# Nanobody substitutions against a poly(3-hydroxybutyrate) depolymerase

The target is poly(3-hydroxybutyrate) depolymerase from Craterilacuibacter, possibly just one domain of it.

Target sequence: MNEILVIRRHSLSRADAKQAAEAIAQALADEHALAYEWVDELVLHFMRSGVNGSLLLDEGQVTVRVRLGWLLIPFKSALEDAIHDYFDQHFSEH

Starting nanobody, numbered sequentially, and the first template: QVQLVESGGGLVQPGGSLRLSCAASGFTLSDYYASWVRQAPGEGFEWVSSISRSGRTKDGDSAKGRFTTSRDDAKNTLYLQMSNLQPEDTGVYYCATGRVSIFTVTEMSWGQGTQVTVSS

Predicted complex (target, then binder):
Amino acid sequence: MNEILVIRRHSLSRADAKQAAEAIAQALADEHALAYEWVDELVLHFMRSGVNGSLLLDEGQVTVRVRLGWLLIPFKSALEDAIHDYFDQHFSEH
Amino acid sequence: QVQLVESGGGLVQPGGSLRLSCAASGFTLSDYYASWVRQAPGEGFEWVSSISRSGRTKDGDSAKGRFTTSRDDAKNTLYLQMSNLQPEDTGVYYCATGRVSIFTVTEMSWGQGTQVTVSS
């Protein structure tokens, strides 16, 4: 399956994690034309050309699932690494 | 013009070997993340293997232990050495290059593909 799954533990409260996730989503909307919406209090959907995904907030954990369009399949591993690196910079230790 | 041209495909018996080439023109291949993917008849694309700008490789599950990706910077060419080929390896093999960031790939190029057929 052409999906990326990233699970990230963190020490933020759920409220702080939601605020961080929205700040990230807004930054990516501004820089990379990423559209997003909260579908409930815990789940954010996001999309751009060739990318559809979700972010789930659990207590102490964020789960990111990304489905790739066929044009991006060659780059799946690198995209997954980029997501991990981004979350290392923005979610850990705060 | 920016172009990727695959070659080296063909008909081979099970257990055989092939080396695929992907010649890049119009840009410097080593400045990009590069990958091999394949498509079997009636199926979607499957990632085979990749090489980073620094030369580090990653292999997909189907390629591990059998296929080796390499890059010759002097020839501006990407290679896929395939060994112990089996009928399920049959398909069209493509190379693709791009610059990868979070949720986006820019300066993306795909080749036109080369057919690999593994049959008795």

All structures and binding changes here are computer predictions, not laboratory measurements.

## 1. Y33Q/S50Y

The binder's Y33, in CDR1, rests against target F75 and A78, while its S50, in CDR2, only grazes target P74. Predicted affinity decreases, and the template is unchanged. Q33 hardly reaches F75, and Y50 takes over the packing on F75 and A78. An aromatic ring arriving from CDR2 may be a poor replacement for the original, though the two effects cannot be separated.

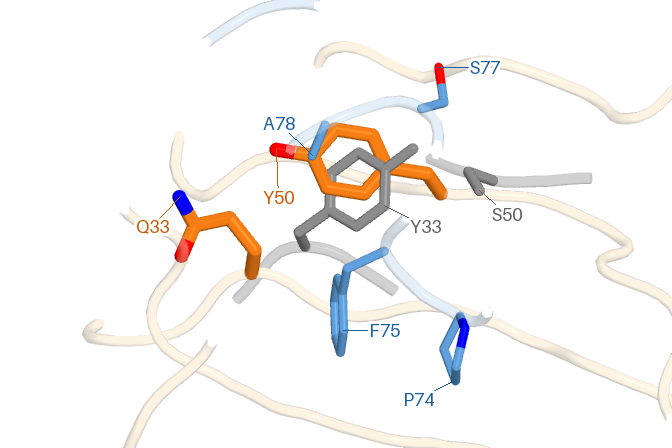
Y33Q/S50Y beside target P74, F75, S77 and A78, with old side chains in gray, new ones in orange and target residues in blue. The close-ups each come from a single predicted structure, whose polar contacts are dashed; the text counts only contacts that most of the models share.

## 2. I102L

In the binder's CDR3, I102 contacts the target's helical residues L28, I83 and Y86. Leucine is predicted to stabilize the complex, and I102L enters the template. L102 keeps all three partners, while neighboring F103 trades target L34 for V64 and V66. Moving the branch away from the backbone probably lets both side chains settle better into this hydrophobic site.

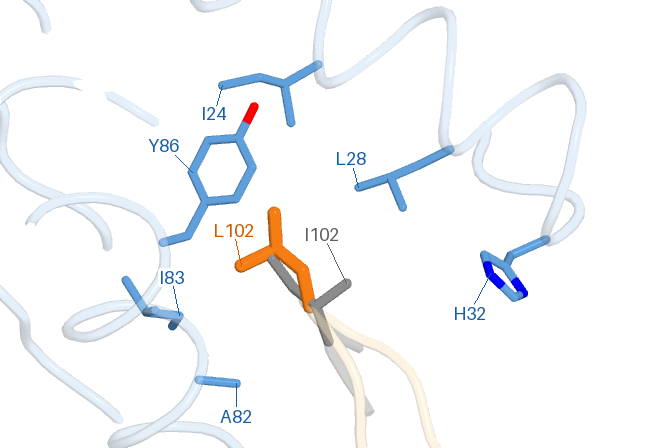
I102L among target L28, I83 and Y86.

## 3. V100W

CDR3 residue V100 sits against target F75, A78 and L79. With tryptophan, predicted affinity decreases sharply, so valine stays. W100 retains only A78, and binder L102 and F103 lose target I83 and F46, respectively. The indole seems too large for the space and may push the loop out of place.

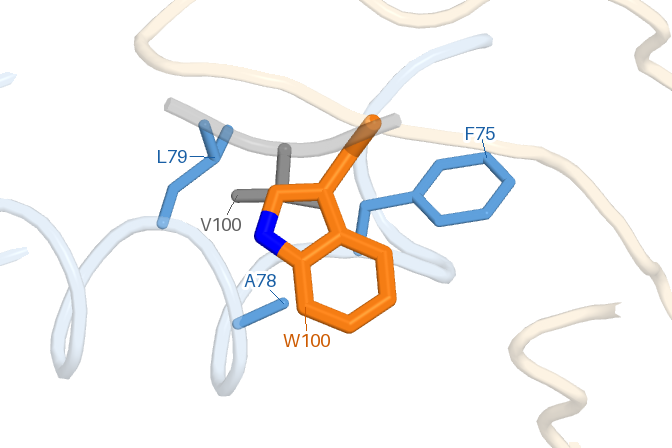
V100W near target F75, A78 and L79.

## 4. A96Y

The binder's A96, at the base of CDR3, touches P74 in a target loop. The substitution is predicted to destabilize the complex and is dropped. Y96 contacts target L71, P74 and F75 and hydrogen bonds to the L71 backbone, but binder S35 and F45 lose their packing on target P74 and I73. The ring probably makes its contacts by crowding out others.

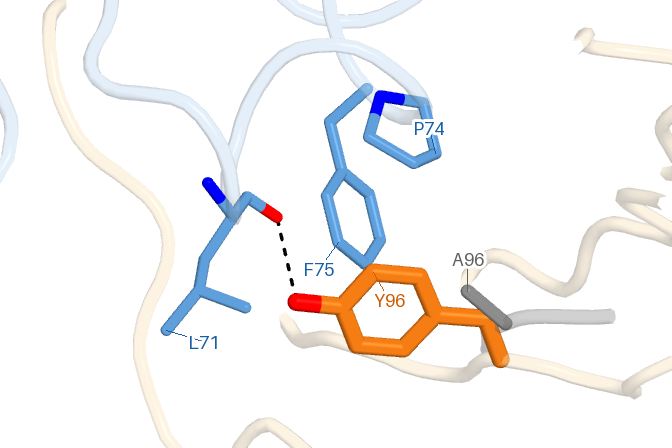
A96Y near target L71, P74 and F75.

## 5. T97Q/F103Y

Within CDR3, T97 brushes target F75, and F103 nestles among target L28, F46, V64, V66 and I83. A large decrease in predicted affinity rules the pair out. Q97 remains peripheral, and Y103 keeps every partner except V64. Burying a hydroxyl in a nonpolar pocket could be costly, but this variant does not isolate that effect.

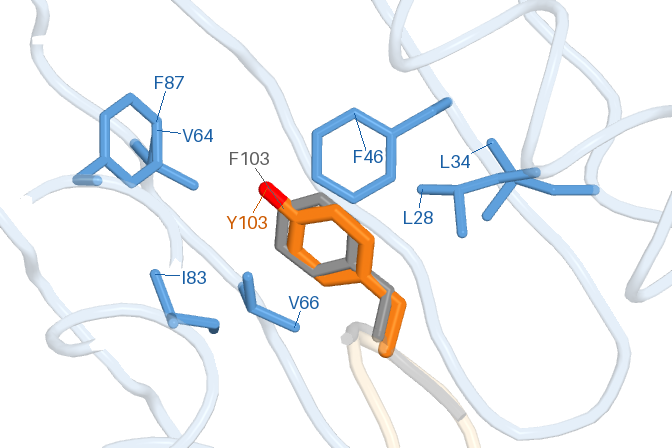
F103Y among target L28, F46, V64, V66 and I83.

## 6. S35F/F103K

CDR1 residue S35 lies against target P74 and hydrogen bonds to its backbone, while binder F103 fills the pocket around target L28, F46 and I83. Together the substitutions are predicted to destabilize the complex severely, and neither is kept. The variant has no reliable modelled arrangement, so its contacts are unknown. Either replacing a small hydrogen bond donor with a ring or putting a charge in the pocket could be responsible.

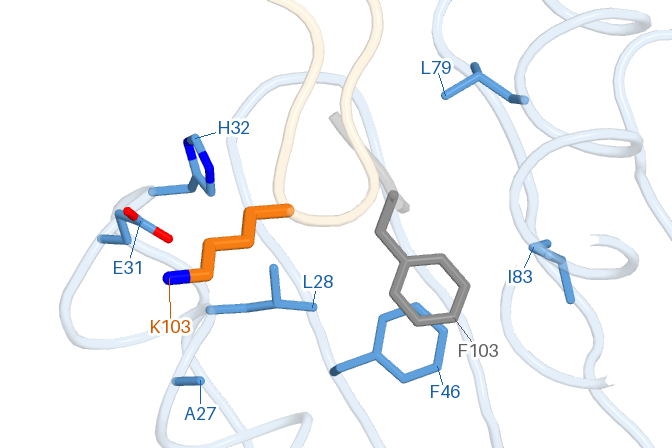
F103K, with the variant superimposed on the template's pose, near target L28, H32, F46 and I83.

## 7. A96L/L102R

In the template, A96 meets target P74, and L102 meets target L28, I83 and Y86. Predicted affinity decreases steeply, leaving the template as it is. L96 shifts to target F75. R102 keeps Y86 and forms a salt bridge with target E31, but gives up L28 and I83. The ion pair probably cannot repay the lost hydrophobic packing, and the extra bulk at 96 may also hurt.

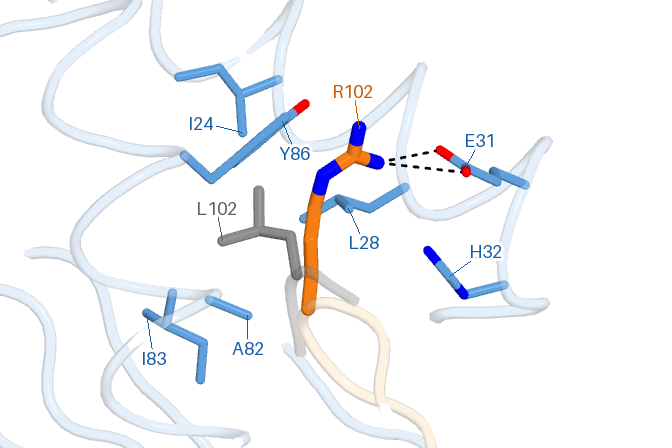
L102R near target L28, E31, I83 and Y86.

## 8. G98V

G98 in CDR3 makes only glancing contact with target F75. Valine is predicted to destabilize the complex greatly, so glycine is retained. V98 does pack against F75, but the whole binder shifts, with its Y33, S35 and F45 losing their packing on target F75, P74 and I73, respectively. Glycine likely permits a close approach or a backbone shape that valine cannot.

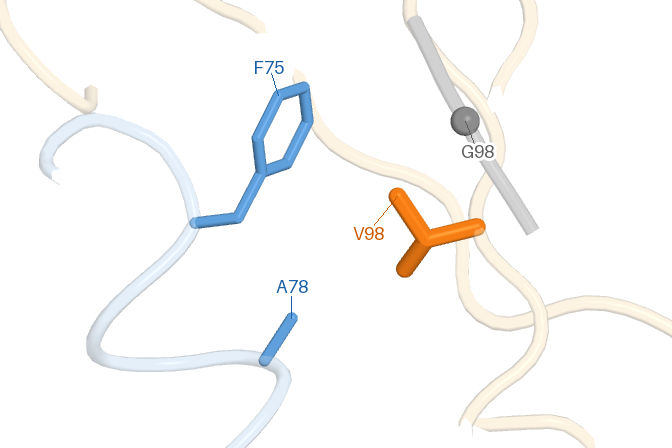
G98V beside target F75 and A78.

## 9. F103S

The binder's F103 reaches from the target's helical L28 and I83 to strand residues F46 and V66. Predicted affinity decreases with serine, which is not adopted. S103 only skims target L28, H32 and R48, and binder T104 loses its packing on H32. The small polar side chain presumably leaves the pocket unfilled.

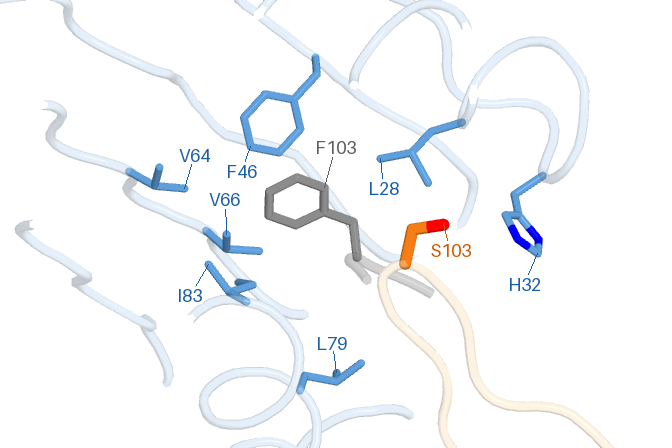
F103S near target L28, H32, F46, V66 and I83.

## 10. L102F

Binder L102 lies between target L28, I83 and Y86. The result is a large decrease in predicted affinity, and leucine remains. F102 keeps L28 and Y86 but exchanges I83 for H32, and binder F103 loses target V64. Hydrophobicity alone appears insufficient here, since a flat ring may not fit where leucine does.

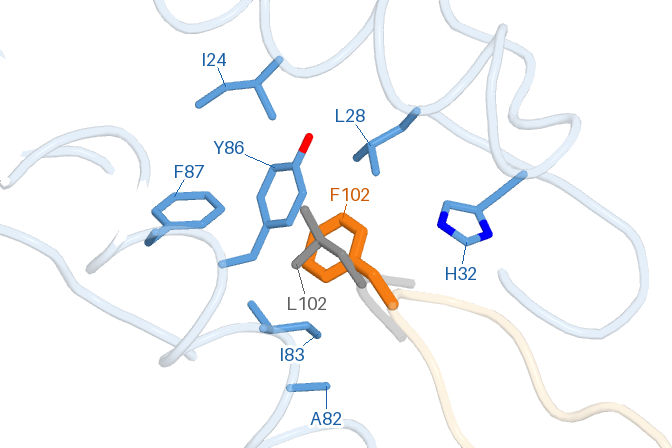
L102F near target L28, H32, I83 and Y86.

## 11. V100L

The template's V100 contacts target F75, A78 and L79. Leucine, just one carbon larger, is predicted to destabilize the complex substantially and is discarded. L100 holds F75 and A78 but loses L79, as tryptophan did. Both results suggest a tight space suited to valine's short, branched shape.

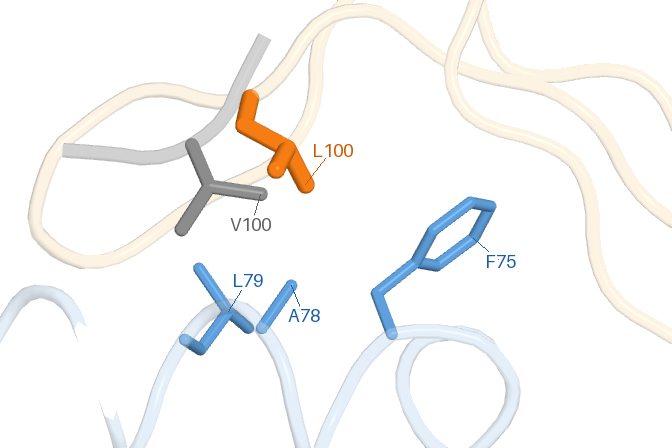
V100L against target F75, A78 and L79.

## 12. K58R

K58 in CDR2 hydrogen bonds to target S77 and forms a salt bridge with target D81. Predicted affinity is essentially unchanged, and the template keeps lysine. R58 preserves the salt bridge, while binder Y33 takes over hydrogen bonding to S77. Either positive side chain seems adequate at this polar spot.

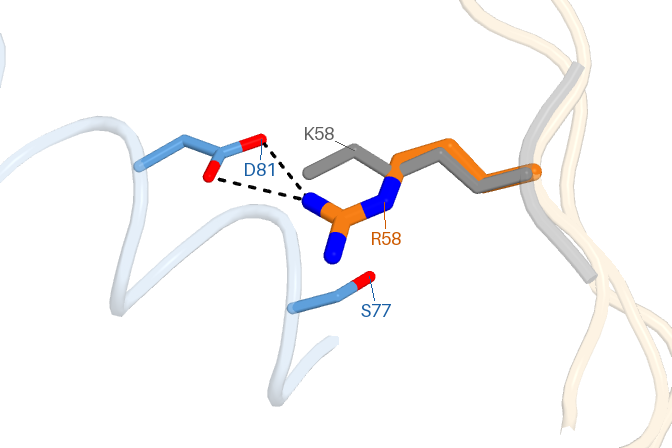
K58R beside target S77 and D81.

## 13. S50V

The binder's S50 sits just within reach of target P74. Valine lowers predicted affinity and is not carried forward. V50 makes no consistent target contact, and among the framework residues, W47 gains target P74 while F45 loses target I73. That same loss accompanied Y33Q/S50Y, so a larger residue at 50 may disturb how the framework sits.

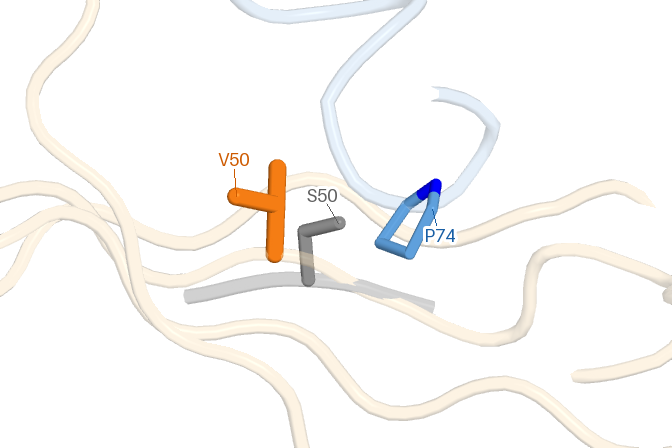
S50V near target P74.

## 14. L102Q

L102 in the template packs against target L28, I83 and Y86. Glutamine is predicted to destabilize the complex, so the template stands. Q102 touches target A82 and Y86 but, like arginine, abandons L28 and I83. A polar end group is probably a poor match for those two aliphatic residues.

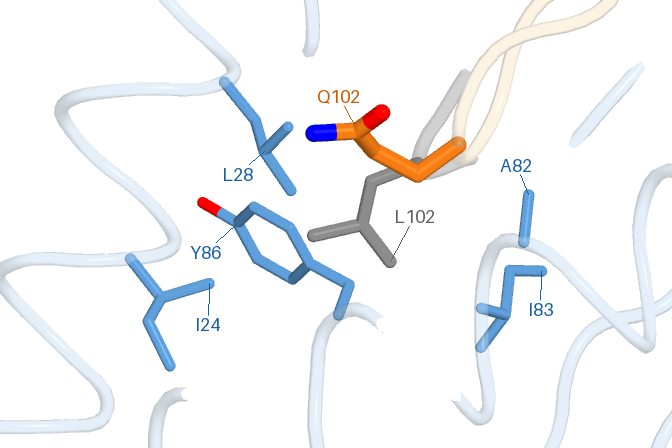
L102Q near target L28, A82, I83 and Y86.

## 15. S101D/M108P

In CDR3, S101 lightly touches target H32, L79 and A82, and M108 lies on target L71 and F75. Predicted affinity decreases, and both substitutions are dropped. D101 hydrogen bonds to H32, and the backbone of binder V105 bonds to target R48, but P108 keeps only F75. Lost packing, proline's rigidity or the new charge may outweigh the added bonds.

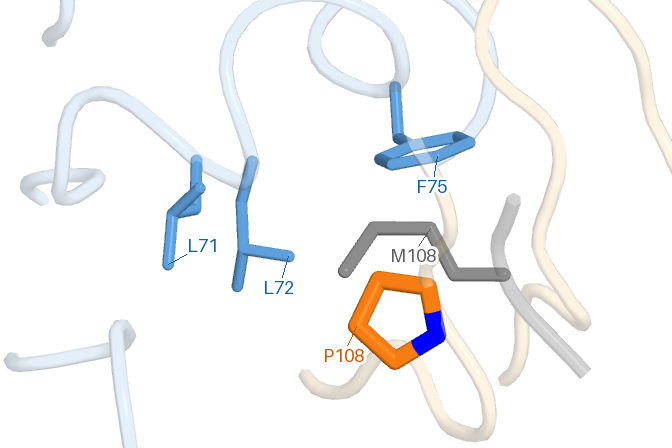
M108P near target L71, L72 and F75.

## 16. A96N/F103W

Binder A96 adjoins target P74, and binder F103 occupies the pocket lined by target L28, F46, V64, V66 and I83. This pair is predicted to destabilize the complex strongly and is set aside. N96 moves to target F75, while binder S35 loses both its packing and its hydrogen bond to P74. W103 gains target L34 and L55 but loses V66 and I83. Either enlargement could be straining the fit.

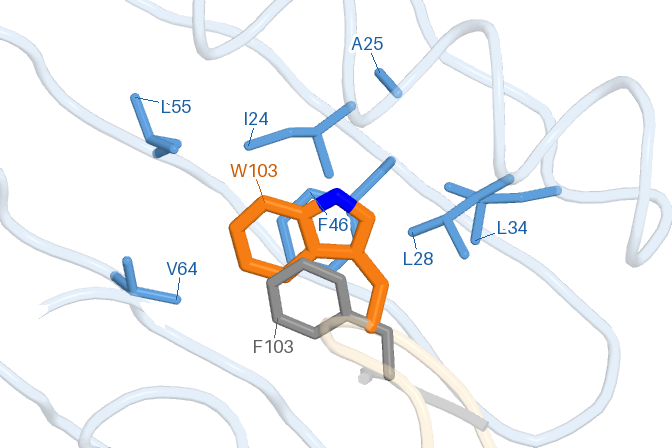
F103W among target L28, L34, F46, L55 and V64.

## 17. S101G/F103L

The binder's S101 skirts target H32, L79 and A82, two positions before F103 in its pocket around target L28 and F46. Predicted affinity increases, and both substitutions join I102L in the template. G101 only grazes L79 and A82, while L103 contacts target L28, F46, V66 and I83. No gain in contacts explains the result. Glycine may relax the loop, or leucine may fit the pocket more easily, but neither can be credited alone.

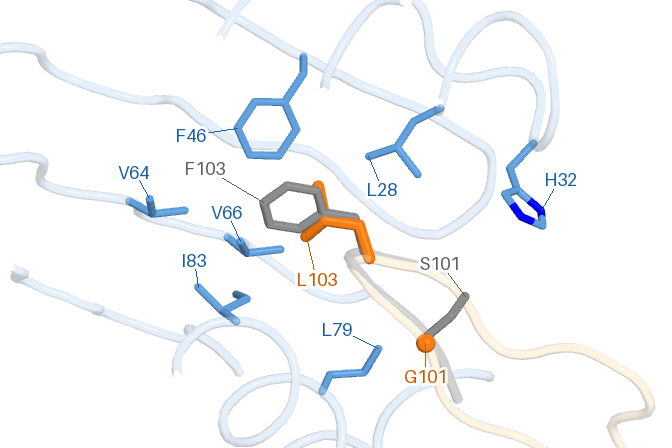
S101G/F103L near target L28, F46, V66, L79 and I83.

## 18. L103Y

The template's L103 is surrounded by target L28, F46, V66 and I83. With tyrosine, predicted affinity decreases markedly, and leucine stays. Y103 keeps all four partners and adds target L34, so lost contacts are not the explanation. As with T97Q/F103Y, a plausible cost is burying a hydroxyl on a bulky ring among nonpolar side chains.

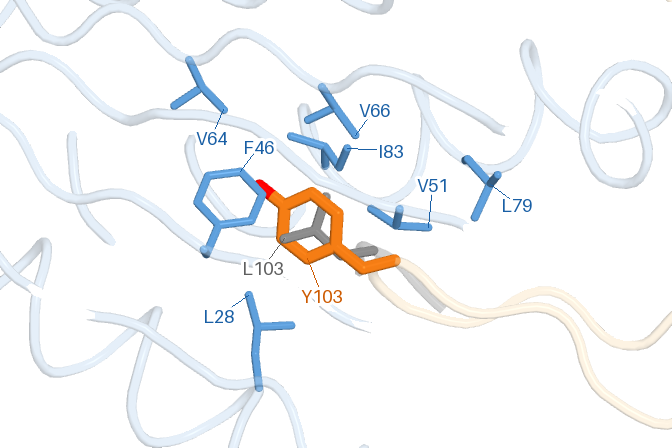
L103Y among target L28, F46, V66 and I83.

## 19. L103S

Binder L103 bridges the target's helical L28 and I83 and its strand residues F46 and V66. Serine is predicted to destabilize the complex by a wide margin and is not kept. S103 swaps that packing for a backbone hydrogen bond to target R48, and framework W110 loses its bond to the target L71 backbone. As with F103S, an empty pocket is the likely reason.

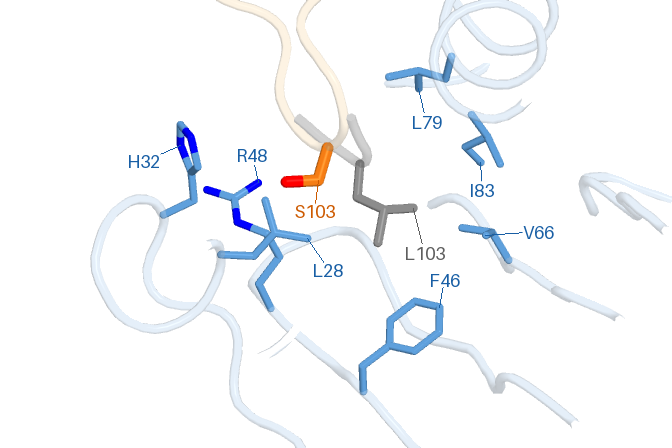
L103S near target L28, F46, R48, V66 and I83.

## What the predictions favor

The best design is variant 17, carrying S101G/I102L/F103L, with a confidently modelled interface and far higher predicted affinity than the starting nanobody.

Final sequence: QVQLVESGGGLVQPGGSLRLSCAASGFTLSDYYASWVRQAPGEGFEWVSSISRSGRTKDGDSAKGRFTTSRDDAKNTLYLQMSNLQPEDTGVYYCATGRVGLLTVTEMSWGQGTQVTVSS

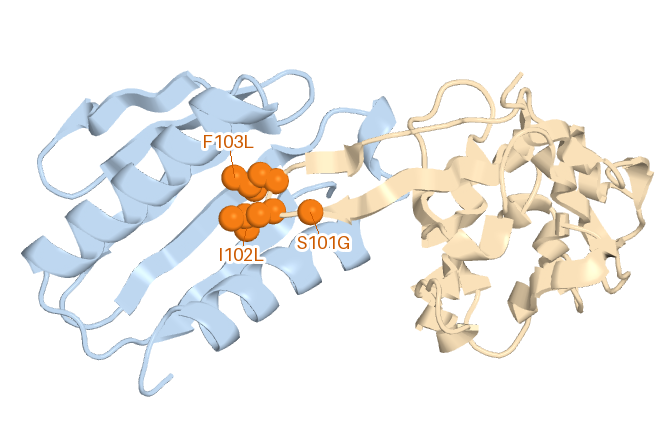
The final complex, with the target in pale blue, the binder in pale orange and the side chains that differ from the start as orange spheres.

The predictions favor medium-sized hydrophobic side chains in CDR3. Leucine suits binder position 102, against target L28, I83 and Y86, and outperforms isoleucine, phenylalanine and glutamine. Position 103 needs a nonpolar residue to fill the pocket of target L28, F46, V66 and I83. Leucine, paired with G101, does best there, while serine and tyrosine do poorly. Position 100 favors valine over larger residues against target F75, A78 and L79.

Around target P74 and F75, the predictions favor keeping binder S35, S50, A96 and G98 small, since every variant enlarging one of them lowers predicted affinity. Binder Y33, V105 and M108 and framework V37, F45, W47 and W110 cover the target stretch from W70 to L79, although their individual contributions are not isolated. Either lysine or arginine serves at binder position 58, opposite target D81.

The main things to avoid are extra bulk near the target's P74 and F75, polar groups in its hydrophobic pocket, and new hydrogen bonds or salt bridges that come at the expense of existing packing.